# Minibinder replacements against a stress-response A/B barrel protein

The target was the stress-response A/B barrel domain-containing protein from Gelatoporiaceae.

Target sequence: MTVQHIVIAKFRNDESDEAKEQVFEKLSQLLGGIPAIKDFHVGPPILPGGARGFDFGMTLRFDDTEGFFEYVQHPNHEKIIAYLQPIVKESIAYPVDSPAQSKL

Starting minibinder: SAEDRRLYREHRGYIEDAMRRQRAEIARLKRAGLNDAEIHAGARANIAEIEGEVRKEFPDNPALQKLITNLLWVVILENVKTF

Co-folded model of the target and the binder:
Amino acid sequence: MTVQHIVIAKFRNDESDEAKEQVFEKLSQLLGGIPAIKDFHVGPPILPGGARGFDFGMTLRFDDTEGFFEYVQHPNHEKIIAYLQPIVKESIAYPVDSPAQSKL
Amino acid sequence: SAEDRRLYREHRGYIEDAMRRQRAEIARLKRAGLNDAEIHAGARANIAEIEGEVRKEFPDNPALQKLITNLLWVVILENVKTF
Repeated sequence: MTVQHIVIAKFRNDESDEAKEQVFEKLSQLLGGIPAIKDFHVGPPILPGGARGFDFGMTLRFDDTEGFFEYVQHPNHEKIIAYLQPIVKESIAYPVDSPAQSKL
Repeated sequence: SAEDRRLYREHRGYIEDAMRRQRAEIARLKRAGLNDAEIHAGARANIAEIEGEVRKEFPDNPALQKLITNLLWVVILENVKTF
């Protein structure tokens, strides 16, 4: 069973587009160093009016729950927490147990 | 998994005591007024301490060691804001 990990977050302060891009680049660097993550995306909402004030999101794909636990235990995960703690005021972290099949 | 469910039943008291200790440590860190990153770091350190104890108690049972570690992480993920 694959795992889809969904995170959405709000910044503590308004950030310039340049500052937001630096955040996404840093997150991508840290996530890219975690072998258990098979695919990831980080970015702002395409529909900000419906985003309820959440400023960015990320999706992470794992082959199974073992991969998800490797992610949370990885040193880069602790670095992500430390990096985001002073700049994010609110987040939802939502790992989804995904069926192996997609109808697309 | 079936093995995880069997191990849990066989070692229920030990496992539930370990999880209770993790929840208690997180509650203690929250009462101390620490931020989420500090609480996460403290809970991670508590996992490392419990892992040392588990290795001494069950040195020849790596499946149980892994199950307990994962359940202690579940306690963090359910009780501390994370990413």

All structures and changes in binding described here were predicted, not measured.

## Binder helix 2 and target E78

The first step was R44T, and predicted binding stayed about where it was. In binder helix 2, R44 had packed against target E78, formed a salt bridge with it and hydrogen-bonded to the target's Q73 backbone. The short threonine only grazed E78, but binder H40 gained a hydrogen bond to that glutamate, which may have compensated. The starting design remained the running best.

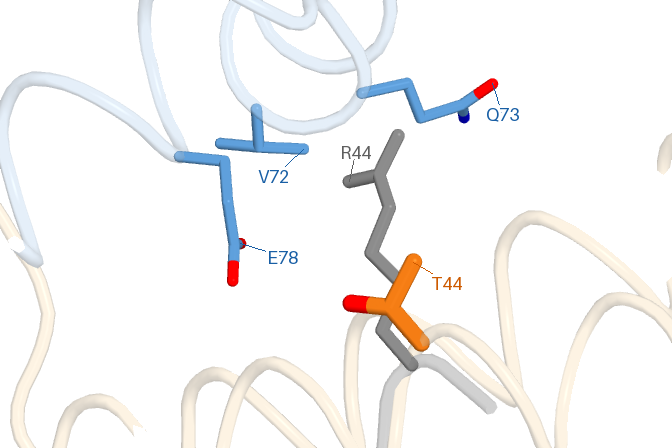
R44T near target V72, Q73 and E78, with the old side chain in gray, the new one in orange and target residues in blue. In every panel, a dashed line is a polar contact in that particular model; some don't hold up in repeat predictions, and the text doesn't count them.

As for H40Y, modelled binding was essentially unaffected. Binder H40 had rested on target I81. Tyrosine reached further, adding packing on target H77 and E78 and hydrogen bonds to H77 and the V72 backbone. However, binder R44 lost its bond to the target's Q73 backbone, so gains and losses may have cancelled. Histidine stayed.

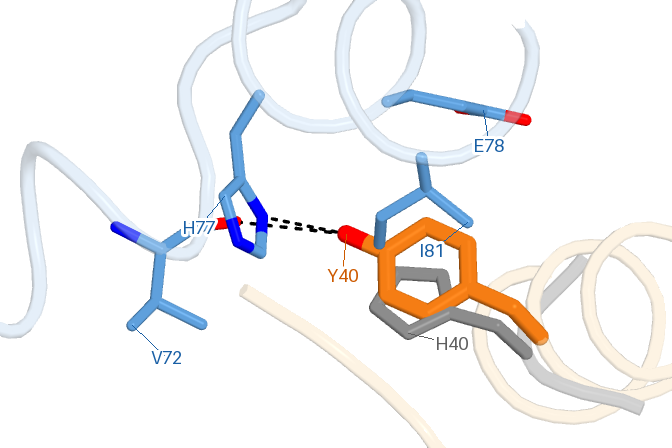
H40Y with target V72, H77, E78 and I81.

## The binder's C terminus and flanking charges

The mutant R44K+K66N+F83W was classed as reducing predicted affinity and was dropped. The binder's last residue, F83, had packed among target I81, L84, V88 and S91. Tryptophan also reached target V7, M58 and I80, although its backbone traded target H5 for H77 as a partner. Binder K44 kept only the salt bridge to target E78, and binder N66 swapped a salt bridge with target E66 for a hydrogen bond. Crowding by the larger ring or weaker polar contacts could each have been responsible.

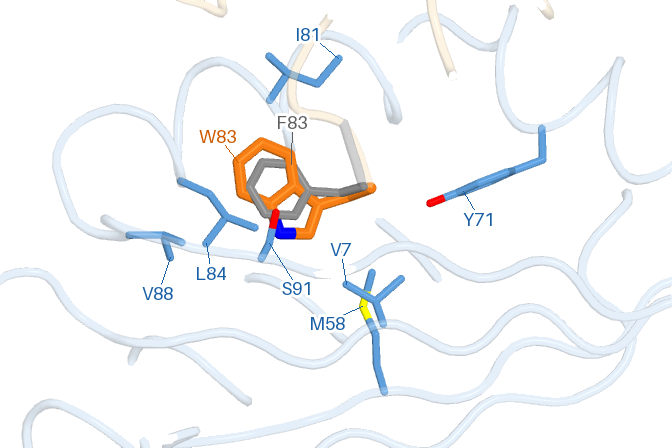
F83W with target V7, M58, Y71, I81, L84, V88 and S91.

Following R44Y+F83H, the binder was predicted to bind more weakly. The complex could not be modelled with confidence, so the new contacts were unknown. The pair removed both the positive charge facing target E78 and a nonpolar ring from a largely hydrophobic pocket, and it was discarded.

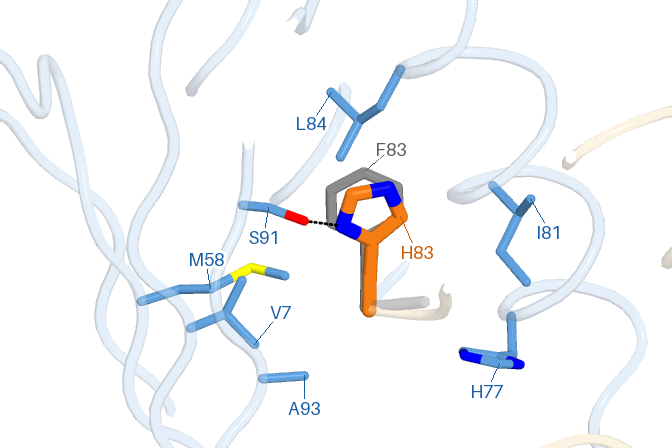
F83H with target V7, M58, H77, I81, L84, S91 and A93.

## Binder helices 1 and 2

With D4E, computed binding held steady. This position in binder helix 1 had no consistent target contact before or after, and the replacement preserved the charge. It was not kept.

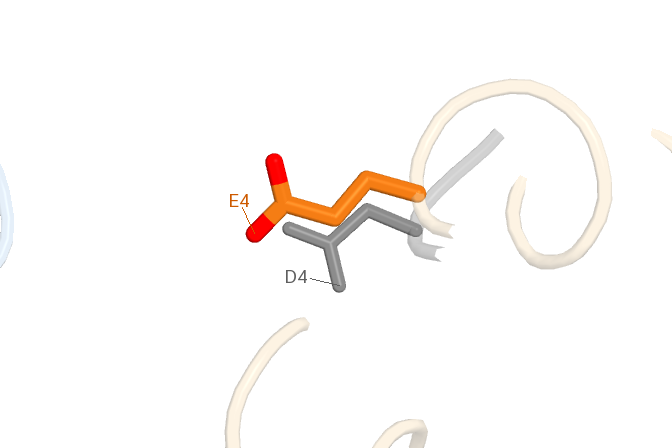
D4E, with no target residue close enough to be drawn.

In the case of A41V, predicted binding improved. Both alanine and valine at this position in binder helix 2 only brushed target E78, so the contacts offered no clear explanation. Valine may have filled the edge of the interface a little better. It was carried into the running best.

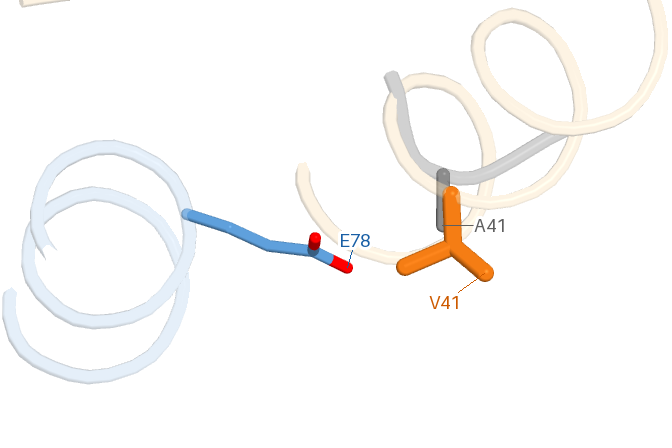
A41V beside target E78.

## Binder helix 3 and the terminal loop

W73Y+T82Y came out as affinity-enhancing in the prediction, and both replacements joined the running best. In binder helix 3, Y73 kept tryptophan's packing on target V72 and Q73 but gave up F69. In the terminal loop, T82 had offered a backbone hydrogen bond to target S91, whereas Y82 packed on target H5, H77 and A93, where a flat ring plausibly suited the histidines.

Binder A37 and V41 also settled against target I81 and E78, respectively. Binder K81 lost a hydrogen bond to the target's V88 backbone, along with an unfavorable approach to the like-charged target R12. This step could not divide the credit between the tyrosines.

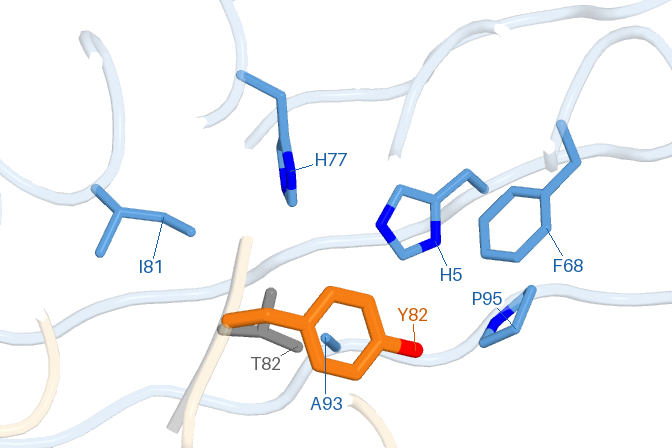
T82Y with target H5, F68, H77, I81, A93 and P95.

## Polar contacts with target E66, E78 and Q85

After D36N+K66T+T69R, expected binding was weaker, and the set was left behind. Binder R69 packed on and hydrogen-bonded to target Q73, which threonine had only skimmed. But binder T66 lost the salt bridge to target E66, and while binder N36 came within light contact of target Q85, its neighbor N35 lost a hydrogen bond there. Both mutants lacking a positive charge at 66 had now fared worse, which suggested a role for it without isolating one.

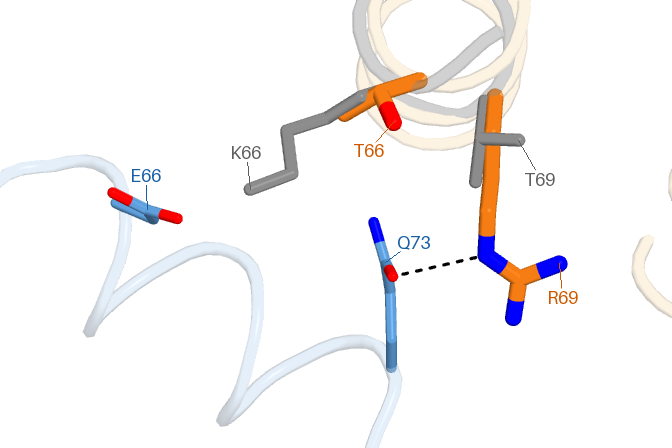
T69R and K66T with target E66 and Q73.

With N35H+R44H, predicted binding fell sharply, so neither was kept. In a binder loop, H35 preserved asparagine's packing and hydrogen bond with target Q85, although binder A37 stopped packing there. Binder H44 still lay against target E78, with a hydrogen bond in place of the salt bridge. Since R44T had given up that bridge at no evident cost, its loss alone was an unconvincing explanation, and the contacts left the size of the drop unexplained.

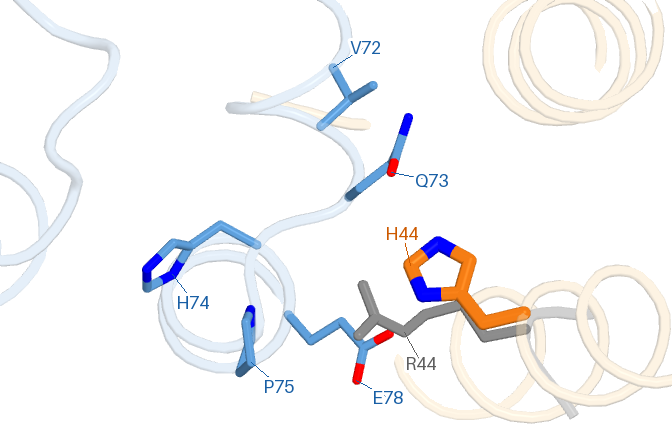
R44H with target V72, Q73, H74, P75 and E78.

## The pocket around target I81, L84 and V88

When it came to R44K+F83Y, modelled binding was about unchanged. Binder K44 retained arginine's packing and salt bridge with target E78. Binder Y83 kept phenylalanine's pocket contacts, added target I80 and moved a backbone hydrogen bond from target H77 to H5, while binder N35 lost its bond to target Q85. These conservative replacements appeared tolerable together but were not adopted.

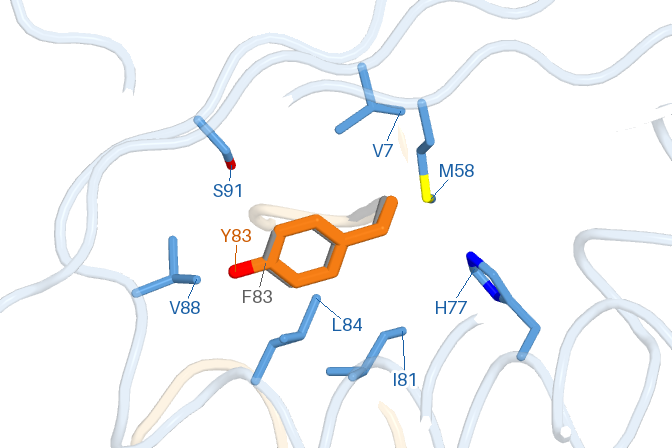
F83Y with target V7, M58, H77, I81, L84, V88 and S91.

The mutant N46H+K81P+F83Y was predicted to enhance affinity and became the running best. Binder Y83 made the same contacts as in the previous step. Position 46 in binder helix 2 had no stable target contact with either side chain, and binder P81 gave up lysine's faint contacts with target residues V88 to S91. Proline restricts the backbone and may have steadied the loop carrying the terminal tyrosines, but no variant tested it alone.

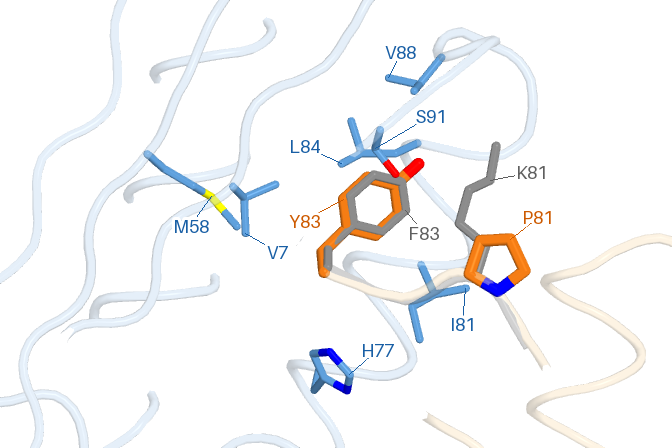
F83Y and K81P with target V7, M58, H77, I81, L84, V88 and S91.

## The binder's rings facing target I81, H77 and Q73

Following H40Q, the binder was expected to hold the target more weakly, and histidine was retained. Glutamine still packed on target I81, but nearby binder R44 lost its salt bridge to target E78 and its bond to the Q73 backbone, bonding to target H77 instead. Since tyrosine had been tolerated at 40, a ring there may have supported the local packing better than a flexible amide.

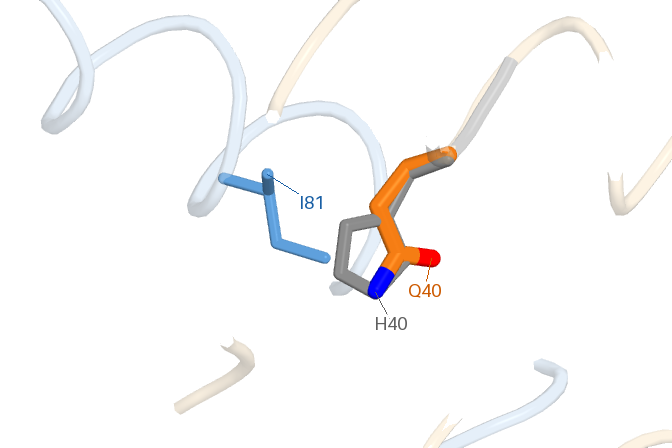
H40Q beside target I81.

With N70Q+Y82L, computed binding dropped a long way, and the running best stood. In binder helix 3, N70 had packed on target F69 and hydrogen-bonded to Q73, but the longer glutamine made only glancing contact with either. Binder L82 packed on target I81 and abandoned tyrosine's contacts with H5, H77 and A93. Either loss could have mattered: asparagine seemed to have the length for its bond, and leucine could not copy a flat ring.

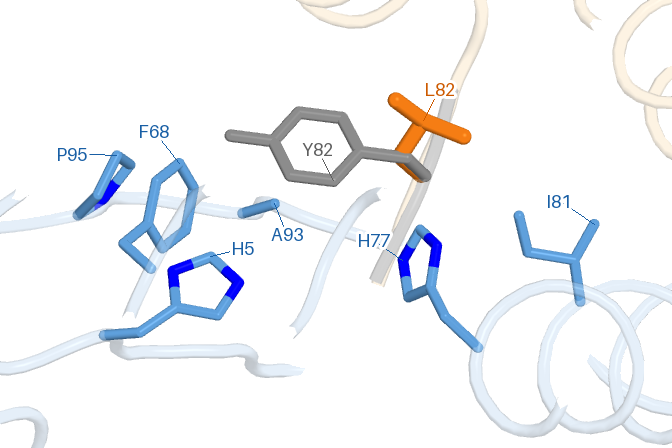
Y82L with target H5, F68, H77, I81, A93 and P95.

As for Y73N, predicted binding suffered badly, and tyrosine stayed. Binder N73 still packed on target Q73, but contacts around it shifted. Binder N70 lost its hydrogen bond to target Q73, binder V41 left target E78, and binder A37 moved from target Q85 to A82. This single replacement suggested that a bulky ring at 73, whether tryptophan or tyrosine, helped seat the binder's helices.

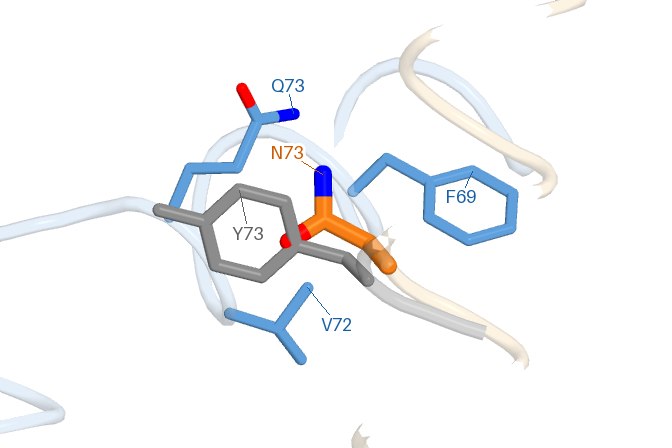
Y73N with target F69, V72 and Q73.

## Binder positions 82 and 83 against the target's strands and helices

Y82T+Y83F, which restored the original last two residues, was classed as lowering predicted affinity and was set aside. Binder T82 regained its backbone bond to target S91 but lost the packing on H5, H77 and A93. Binder F83 still occupied the pocket, though without touching target I80. Because phenylalanine and tyrosine had looked similar at 83, the missing ring at 82 was the likelier cause.

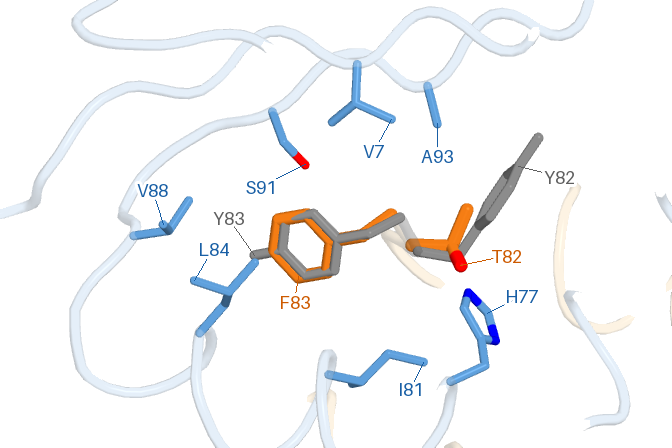
Y83F and Y82T with target V7, H77, I81, L84, V88, S91 and A93.

After R5E+I47V+Y83F, the binder was predicted to bind about as strongly as before, so the running best was unchanged. Binder positions 5 and 47, in helices 1 and 2, had no lasting target contact either way. Binder F83 again lost target I80 while keeping I81, L84, V88 and S91. With Y82 present this time, the result supported the inference that position 82 had caused the preceding decline.

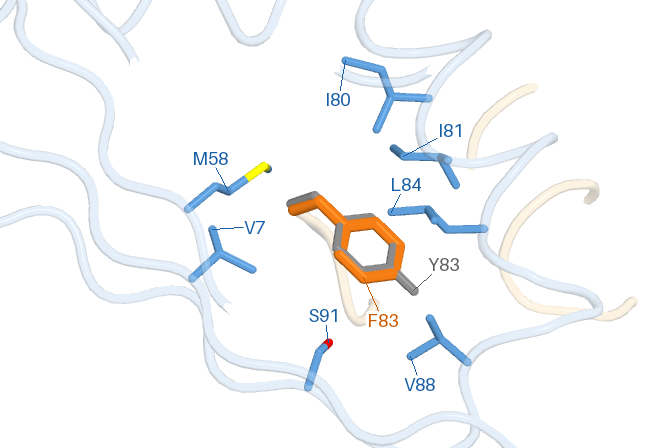
Y83F with target V7, M58, I80, I81, L84, V88 and S91.

With R44K+V74A+Y83R, modelled binding went down steeply, and none was kept. Binder R83 retained its backbone bonds and hydrogen-bonded to target S91, but its packing shrank to L84, and binder Y82 lost contact with target H77. Binder K44 kept only its salt bridge, while binder A74 still packed on target F69, as valine had. A charged side chain in a largely nonpolar pocket was the leading suspect, though not the only one.

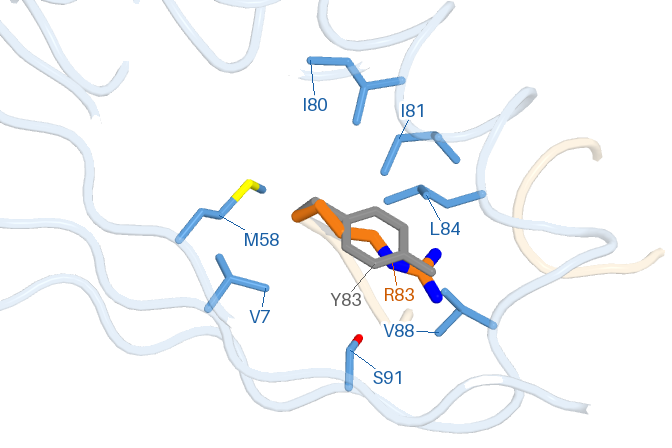
Y83R with target V7, M58, I80, I81, L84, V88 and S91.

In the case of K66R+Y73F+Y83R, predicted binding was also far weaker, and the set was dropped. Binder R83 again gave up target I80, I81 and V88, and binder Y82 again lost target H77. Binder F73 packed on target V72 and Q73, but binder R66 hardly reached target E66 and formed no salt bridge despite its charge. The same pocket losses alongside different companion replacements strengthened the case against arginine at 83.

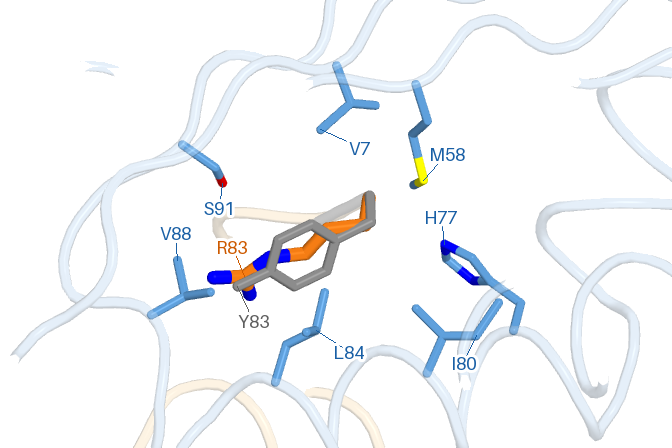
Y83R with target V7, M58, H77, I80, L84, V88 and S91.

R44K+Y83H was classed as strongly reducing predicted affinity and was not adopted. Binder H83 packed on target I81 and L84 and hydrogen-bonded to S91, but lost the packing on I80, V88 and S91. Binder K44 kept its salt bridge without arginine's packing or bonds to the target backbone. R44K had been tolerated alongside Y83 earlier, so the smaller, more polar ring probably accounted for much of the loss.

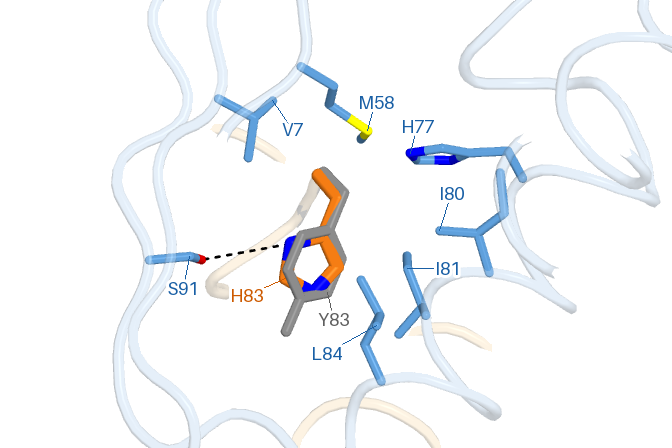
Y83H with target V7, M58, H77, I80, I81, L84 and S91.

## The whole interface

The best design overall carried A41V+N46H+W73Y+K81P+T82Y+F83Y. It was predicted to bind far better than the starting design, with a confidently modelled interface.

Final minibinder: SAEDRRLYREHRGYIEDAMRRQRAEIARLKRAGLNDAEIHVGARAHIAEIEGEVRKEFPDNPALQKLITNLLYVVILENVPYY

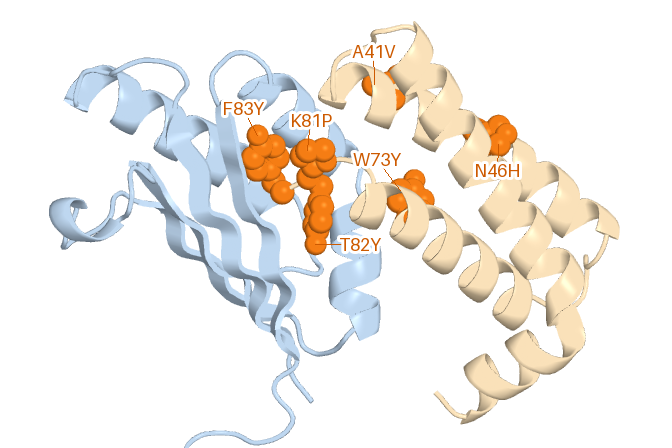
The whole final complex, with the target in pale blue, the binder in pale orange and side chains that differ from the start as orange spheres.

The predictions favored aromatic side chains at three binder positions. Position 83 suited tyrosine or phenylalanine in the pocket formed by target I81, L84, V88 and S91, with its backbone bonded to target Y71. Position 82 suited tyrosine against target H5, H77 and A93. Position 73 suited a large ring over target Q73, and shrinking it to asparagine was the clearest single-replacement loss.

Around those rings, the predictions favored valine at binder 41 beside target E78, and histidine or tyrosine at 40 against target I81. The best design also kept binder N70 bonded to target Q73, binder V74 and L77 on the hydrophobic patch of target F68, F69 and V72, and binder N35 and A37 against target Q85. Binder K66 and R44 paired with target E66 and E78, although threonine, and apparently lysine, were tolerated at 44. Proline at 81 and histidine at 46 came with a predicted gain but were never tested separately.

The replacements to avoid, on these predictions, were glutamine at 40 and asparagine at 73. With less certainty, because they came in combinations, the same held for arginine, histidine or tryptophan at 83, leucine or threonine at 82, glutamine at 70, histidine or tyrosine at 44, and giving up lysine at 66.